The target was an enediyne biosynthesis thioesterase from Bacteroidota, possibly a single domain of it. Its site comprised a strand available for backbone pairing, a hydrophobic helical patch and neighbouring loops.

Target sequence: MPIINTNEGAYYEYRFVTSFEETNVVGNIYFANYAVWQGKCREMFLYEYCPDIIEEIKNGLHLITLDLSIQYIGQLFAFNKVVMKMYMEAQSVSRILMRFEYYLEQDGNLTLVCKGHQATAAMREINGMMISTHFPESMMDIEGLLAGA

Starting minibinder, 94 residues: SNLPRRITIEAPFPILGVPLTMNALWERDDNGEPSLDLTIEGEGFSLDAYIEDGEVVLDIEYRGREYEYAFPVDDDFFKVLYRILEIVKEVIAQ

Predicted starting complex, target first:
Amino acid sequence: MPIINTNEGAYYEYRFVTSFEETNVVGNIYFANYAVWQGKCREMFLYEYCPDIIEEIKNGLHLITLDLSIQYIGQLFAFNKVVMKMYMEAQSVSRILMRFEYYLEQDGNLTLVCKGHQATAAMREINGMMISTHFPESMMDIEGLLAGA
Amino acid sequence: SNLPRRITIEAPFPILGVPLTMNALWERDDNGEPSLDLTIEGEGFSLDAYIEDGEVVLDIEYRGREYEYAFPVDDDFFKVLYRILEIVKEVIAQ
């Protein structure tokens, strides 16, 4: 899905439609799904724009979620159109900090329903311990990809 | 599975017509041991949840009555959260 460039920065756009599996029978979306969607959005971005990280993961690189925050603003229900926007707020050789905005799309209008953040670290197992490591060189340009607006 | 080391949640929500606000901080230390600092507050309702001795402990006050619950901790915070919300619903429904 696309990277969208704006005067306020670039973001990765991830669109989907919710379903009953993500809700109770008569209720709103379960809180846990908002966290799952952050992970999915990140992974789809990496798959599409940073494919060598996928090979590195197969070869023992771990992407560890250190911090995750969710601020719920409005409710979502089954069969709602969701637009997620992922911004790269900060990046180092070993960590990325992402900011998420979740929108409900109705009749061509977007309504902000949730905000989130996620800090993710690159790690490898050394002598039975998870140790901080560097992202692949291709990921050294992720901030450039998302900051190049 | 890739479980976060720290989860922070802020959520306004009503249960059975009672407006509530939840704030949660879930963390794991370097040994993987979880800790919880969760509050739910509303008109006439207060809840504190924390982990003690491998259990999630809930201290609840509602309409002048006190309730205490405990259940085994789960590594998946959202399973813990849903168990807490079911208990909140039961207390309010009484």
């Amino acid at each position: 899905m696309p990277i969208i460039n704006t005067n306020e920065g670039a973001y990765y756009e991830y669109r989907f439609v919710t379903s009953f599996e993500e809700t109770n029978v008569v209720g709103n979306i379960y809180f846990a799904n908002y966290a799952v969607w952050q992970g999915k959005c990140r992974e789809m971005f990496l798959y599409e724009y940073c494919p060598d990280i996928i090979e590195e993961i197969k070869n023992g690189l771990h992407l560890i979620t250190l911090d995750l925050s969710i601020q719920y603003i409005g409710q979502l229900f089954a069969f709602n159109k969701v637009v997620m926007k992922m911004y790269m707020e900060a990046q180092s050789v070993s960590r990325i900090l992402m900011r998420f905005e979740y929108y409900l799309e109705q009749d061509g209008n977007l309504t902000l329903v949730c905000k989130g953040h996620q800090a993710t670290a690159a790690m490898r197992e050394i002598n039975g311990m998870m140790i901080s490591t560097h992202f692949p060189e291709s990921m050294m340009d992720i901030e450039g990809l998302l900051a190049g607006a | 599975s890739n479980l976060p080391r720290r989860i922070t949640i802020e959520a306004p929500f009503p249960i059975l017509g009672v407006p509530l606000t939840m704030n949660a901080l879930w963390e794991r230390d370097d040994n993987g041991e979880p800790s919880l600092d969760l509050t739910i507050e509303g008109e006439g309702f207060s809840l504190d949840a924390y982990i003690e001795d491998g259990e999630v402990v809930l201290d609840i006050e509602y309409r002048g009555r006190e309730y205490e619950y405990a259940f085994p901790v789960d590594d998946d915070f959202f399973k813990v959260l849903y168990r807490i919300l079911e208990i909140v619903k039961e207390v309010i429904a009484q």

Initially, binder residues R5, R6, T8 and E10 paired with the backbone of the target strand from T65 to Y72, while the binder's first helix covered target Y30, F31, A32 and A35. All structures and outcomes were computed, and none was measured in the laboratory. Each variant was made by mutating the working design, the best binder design up to that point.

The first variant was R5Y+L85Y. Loop residue R5 had formed backbone hydrogen bonds with target T65 and L66, and helical L85 had rested on target F31. With these mutations, the binder was predicted to rank far below the starting design. No reliable complex emerged; a bulkier side chain may have crowded target F31, but neither mutation was isolated.

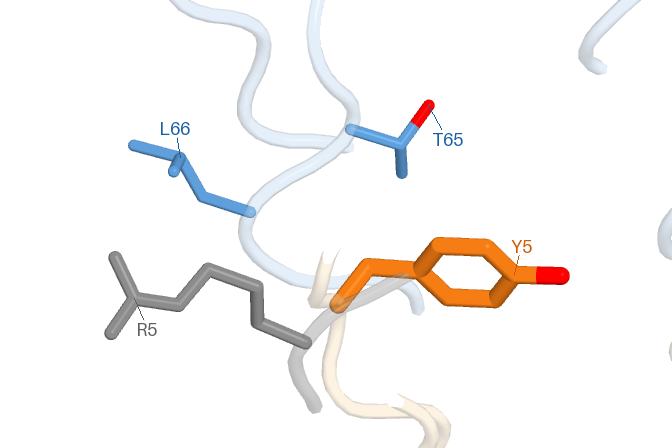
R5Y beside target T65 and L66, with the old side chain gray, the new one orange and target residues blue. Here and below, any dashes link polar atoms that lie close in one sampled model; the discussion ignores those that don't recur across predictions.

F78W+L81N altered the helix, where F78 had contacted target F31, A32 and A35, and L81 target F31. Introducing the pair was predicted to raise binding greatly, and it became the working design. W78 kept the old contacts, reached target I70 and made a backbone hydrogen bond to target Y30, to which N81 also bonded. Binder P12, P14 and I15 gained contacts too. The larger ring probably filled the hydrophobic patch better, while the amide suited the polar tyrosine.

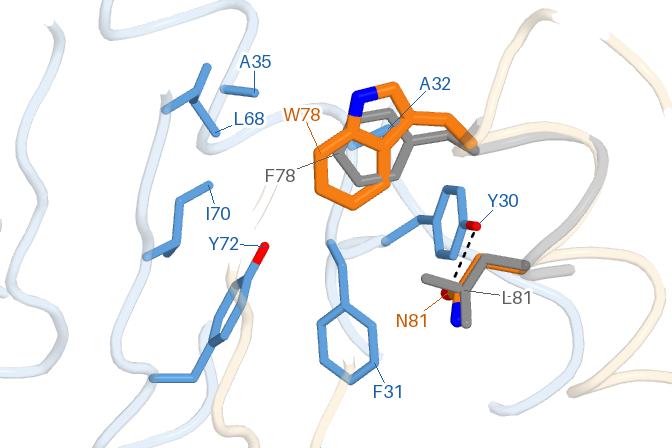
F78W+L81N among target Y30, F31, A32, A35 and I70.

P4L+Y82F replaced a loop proline lying against target T65 and a helical tyrosine that contacted target N24, V25 and Y30. Computationally, this variant bound far less favorably than the working design and had no dependable placement. Phenylalanine lacks the hydroxyl that bonded to the backbone of target V25, a plausible cost, although losing the proline may also have mattered.

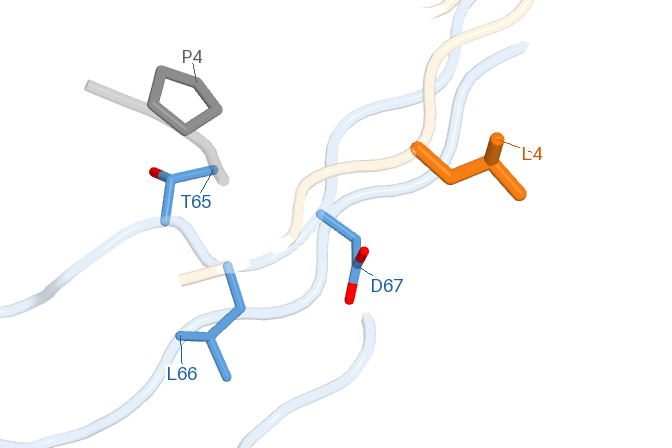
P4L, overlaid on the earlier design's pose, near target T65, L66 and D67.

F13P removed a first-strand ring that had touched target F31. The change sharply decreased predicted affinity and left the binding mode unresolved. Proline probably both forfeited the aromatic contact and distorted the strand.

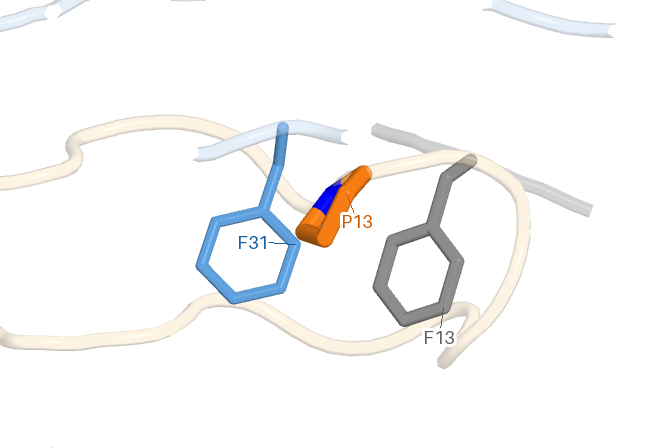
F13P next to target F31.

P4A+E86A changed the proline on target T65 and a helical glutamate that grazed target V25. Relative to the working design, the pair made a much poorer predicted binder, with no trustworthy complex. Such modest contacts scarcely explained the loss, though alanine may have loosened the loop.

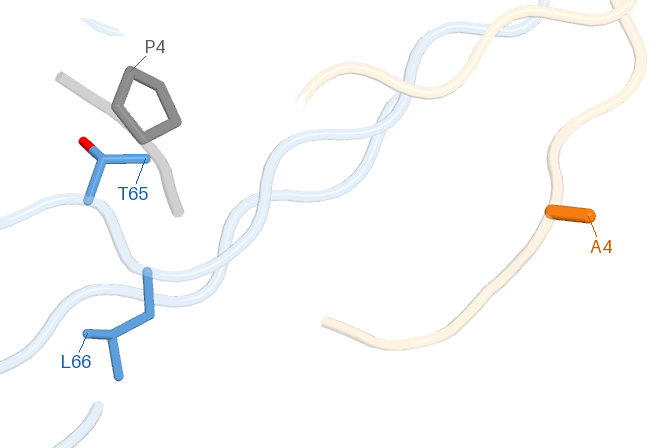
P4A, overlaid on the earlier design's pose, near target T65 and L66.

In L3K+R6L, loop residue L3 had only brushed target T65, whereas strand residue R6 had paired with target L66 and L68 and formed a salt bridge to target D67. With both mutations, the binder was predicted to rank far below the working design and could not be placed reliably. Loss of the charge pair was one possible cause.

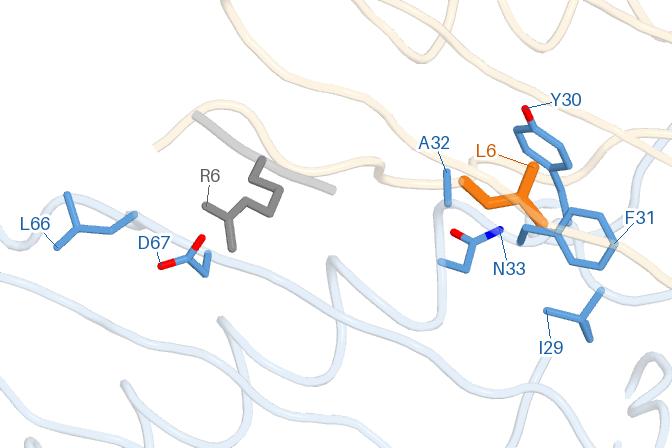
R6L, overlaid on the earlier design's pose, with target I29 to N33, L66 and D67.

L85F+K89N lay in the helix, where L85 had covered target Y30 and F31, and K89 had hydrogen-bonded to the backbone of target V25. Introducing them was predicted to lower binding severely. No credible arrangement remained to show whether the larger ring or the shorter polar side chain was responsible.

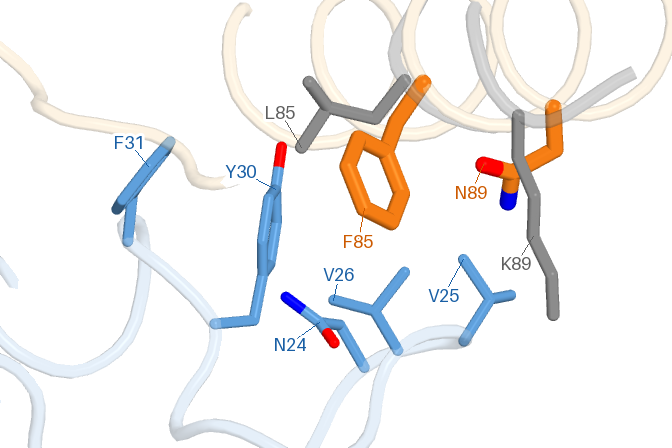
L85F+K89N, overlaid on the earlier design's pose, near target V25, Y30 and F31.

N81L restored the original leucine in place of the asparagine bonded to target Y30. Computationally, this variant bound less favorably than the working design. Leucine merely skimmed target F31, and the contacts of binder P12, P14 and I15 disappeared. The asparagine therefore appeared to contribute in its own right, perhaps by setting the binder's orientation.

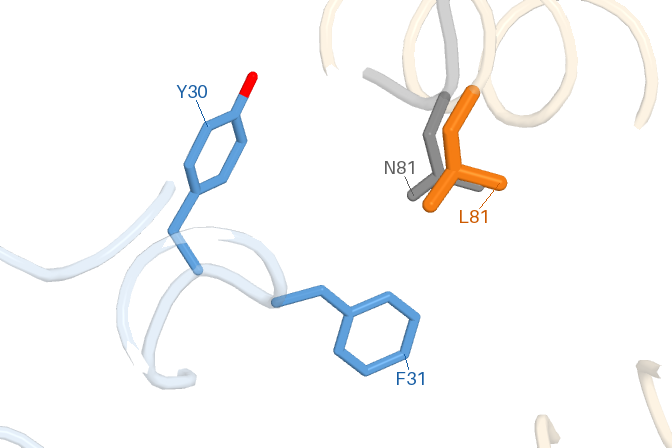
N81L beside target Y30 and F31.

P14A replaced a strand proline resting on target Q75. The change left predicted affinity about the same and was not retained. Alanine lightly touched target V26 instead, suggesting that the proline's contact was dispensable.

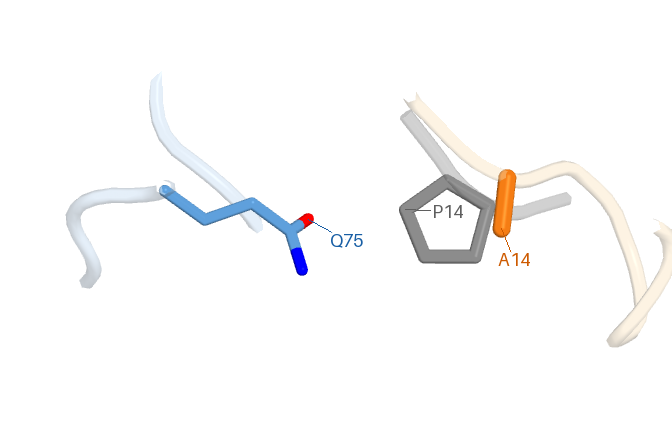
P14A near target Q75.

R6L was next made alone, removing the arginine paired with target D67. Relative to the working design, it gave a far poorer predicted binder with no settled position. This mutation thus sufficed for a large loss, plausibly because leucine cannot complement the aspartate's charge.

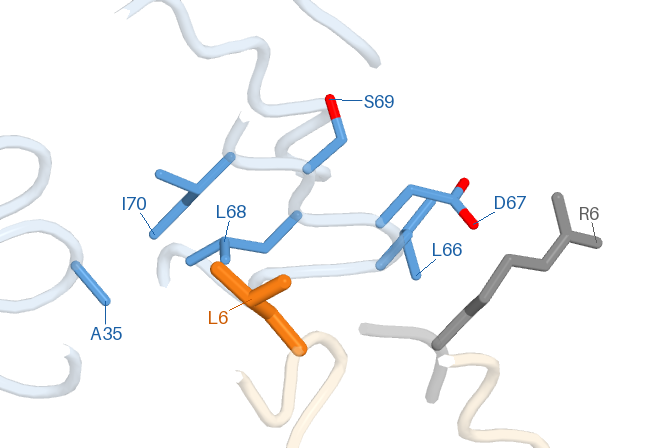
R6L, overlaid on the earlier design's pose, along target L66 to I70.

A11F enlarged a strand residue lying against target F31 and Y72. With it, the binder was predicted to rank far below the working design, and no convincing complex formed. The space beside those aromatic residues probably admitted a methyl group but not another ring.

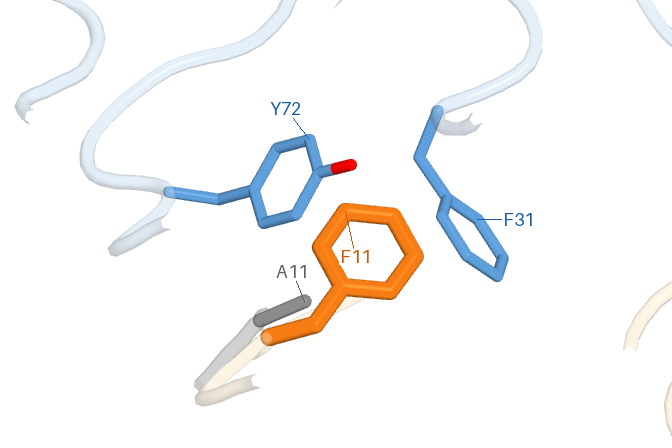
A11F beside target F31 and Y72.

P4Y+I9F placed rings where P4 had met target T65 and strand residue I9 had met target Y72. Introducing both was predicted to weaken binding greatly, leaving the interface undefined. Crowding along the paired strands was possible, but this variant could not apportion the effect.

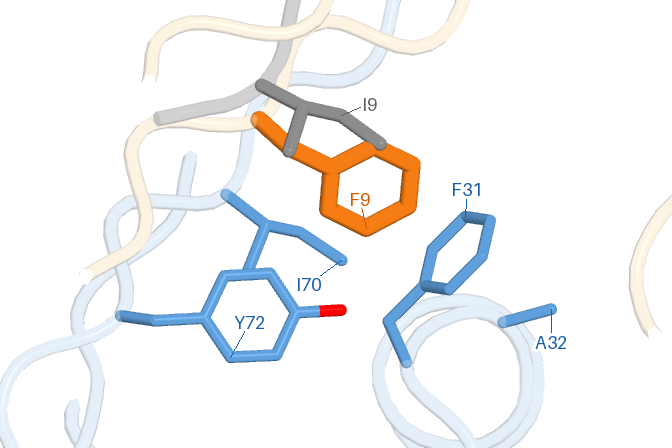
I9F with target F31, A32, I70 and Y72.

P14D put an acidic residue in place of the proline on target Q75. Computationally, the variant bound more favorably than the working design and succeeded it. D14 only grazed target V26, while binder I7 gained a contact with target L68. These small changes did not clearly explain the gain; since alanine had been neutral, removing proline alone seemed insufficient.

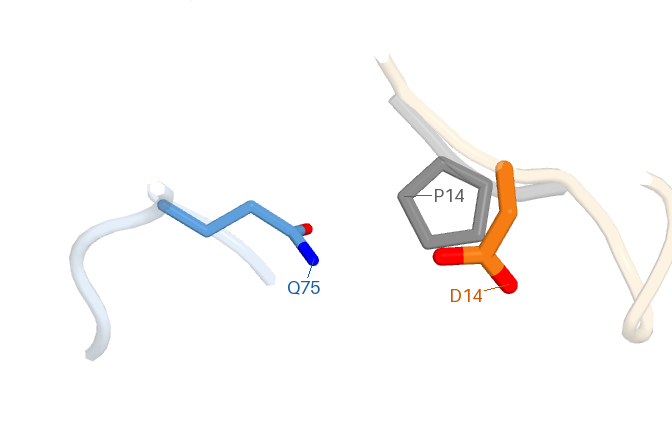
P14D near target Q75.

N81R+Y82R replaced two helical residues hydrogen-bonded to target Y30, with Y82 also engaging target N24 and V25. The change decreased predicted affinity. R81 lay against target F31 and R82 bonded to target Y30, but the contacts of position 82 with target N24 and V25 vanished, and binder A11 and F13 left target F31. The long, charged side chains probably fitted this largely apolar surface less closely.

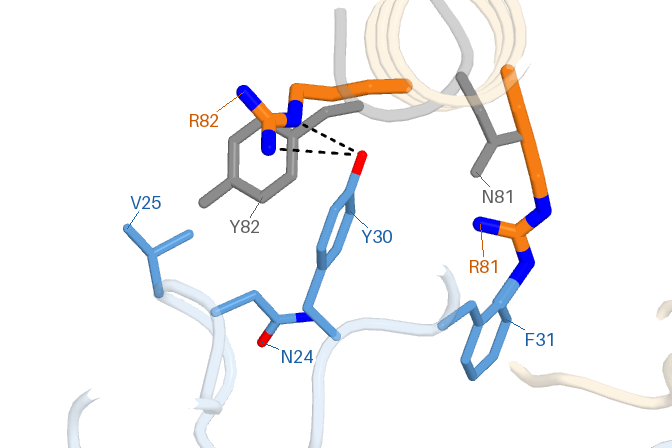
N81R+Y82R among target N24, V25, Y30 and F31.

P4Y alone altered the proline that now touched target T65 and L68. Relative to the working design, it made a poorer predicted binder. Tyrosine kept both contacts, but binder W78 lost target I70, suggesting that the compact, rigid proline helped seat the wider interface.

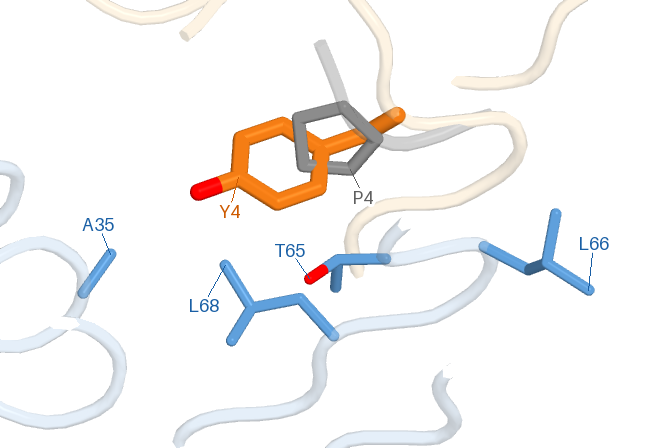
P4Y with target A35, T65, L66 and L68.

P12N exchanged a strand proline that had leaned on target Y72. With it, the binder was predicted to rank above the working design, and the mutation was carried forward. N12 formed a backbone hydrogen bond with target Y72, while binder D14 bonded to target Q75, E10 reached target Q71 and K89 reached target V26. Unlike proline, asparagine has a backbone NH, which probably allowed the strand pairing to extend.

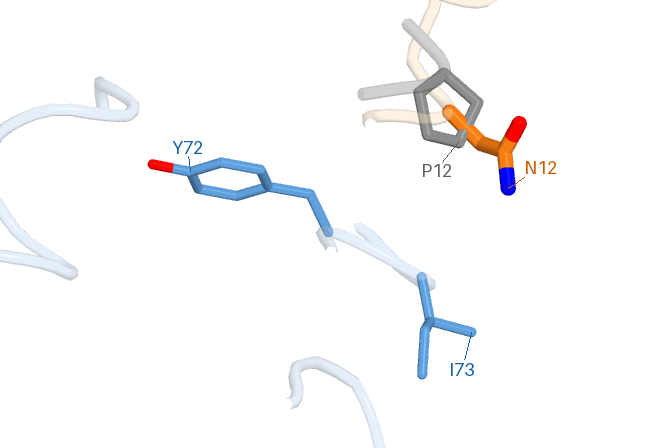
P12N beside target Y72 and I73.

W78F+Y82L shrank two helical residues, one spanning target F31, A32, A35 and I70, the other target N24, V25 and Y30. Introducing the pair was predicted to lower binding greatly. Both kept backbone hydrogen bonds to target Y30, but F78 missed target I70, L82 missed target N24 and V25, and binder N12 and D14 lost their hydrogen bonds. Reduced reach at either position could have been responsible.

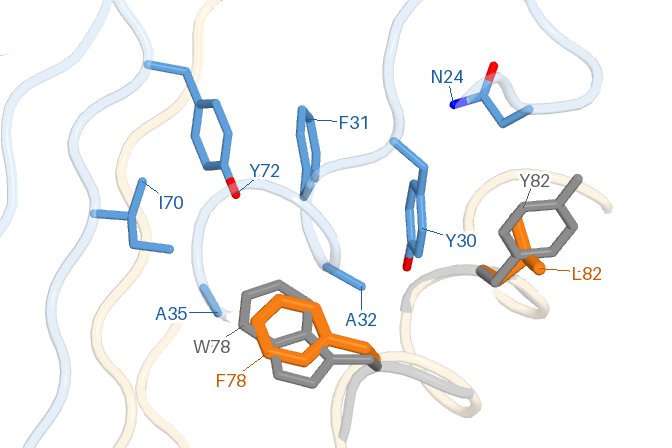
W78F+Y82L among target N24, Y30, F31, A35 and I70.

K89A truncated the helical lysine that bonded to the backbone of target V25 and touched target V26. Computationally, the variant bound comparably to the working design and was not adopted. Alanine made no lasting contact, and binder D14 lost its bond to target Q75, so these interactions probably contributed little.

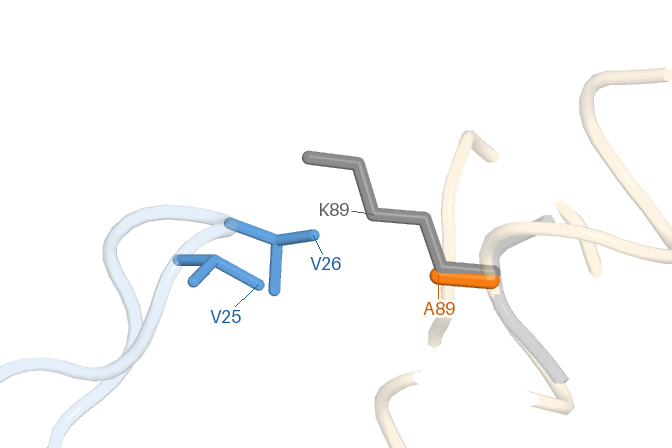
K89A near target V25 and V26.

The best design carried F78W+L81N, P14D and P12N. It had a confidently modelled interface and was predicted to bind far better than the starting design.

Final sequence: SNLPRRITIEANFDILGVPLTMNALWERDDNGEPSLDLTIEGEGFSLDAYIEDGEVVLDIEYRGREYEYAFPVDDDFWKVNYRILEIVKEVIAQ

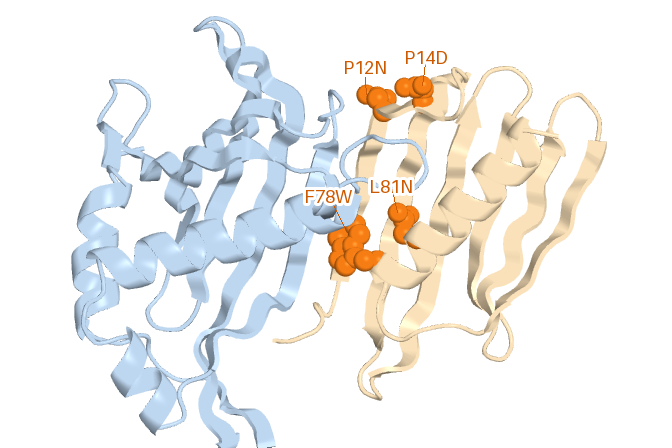
The final complex, with the target pale blue, the binder pale orange and side chains differing from the start as orange spheres.

The predictions favored a binder whose backbone, from position 5 to 12, paired with target L66 to Y72. Around this segment they preferred proline at 4, arginine at 6, a small residue at 11, asparagine over proline at 12, phenylalanine at 13 and aspartate at 14. The reason for arginine remained tentative, since its salt bridge was absent from the final model.

On the binder's helix, they favored a large aromatic at 78 reaching target I70, a short amide at 81 bonding to target Y30, tyrosine at 82 against the target loop and leucine at 85, although only position 81 among these was tested alone. Lysine at 89 appeared optional. They disfavored proline at 13, bulky rings at 4 or 11, leucine at 6 or 81, paired arginines at 81 and 82, and shrinking 78 and 82 together.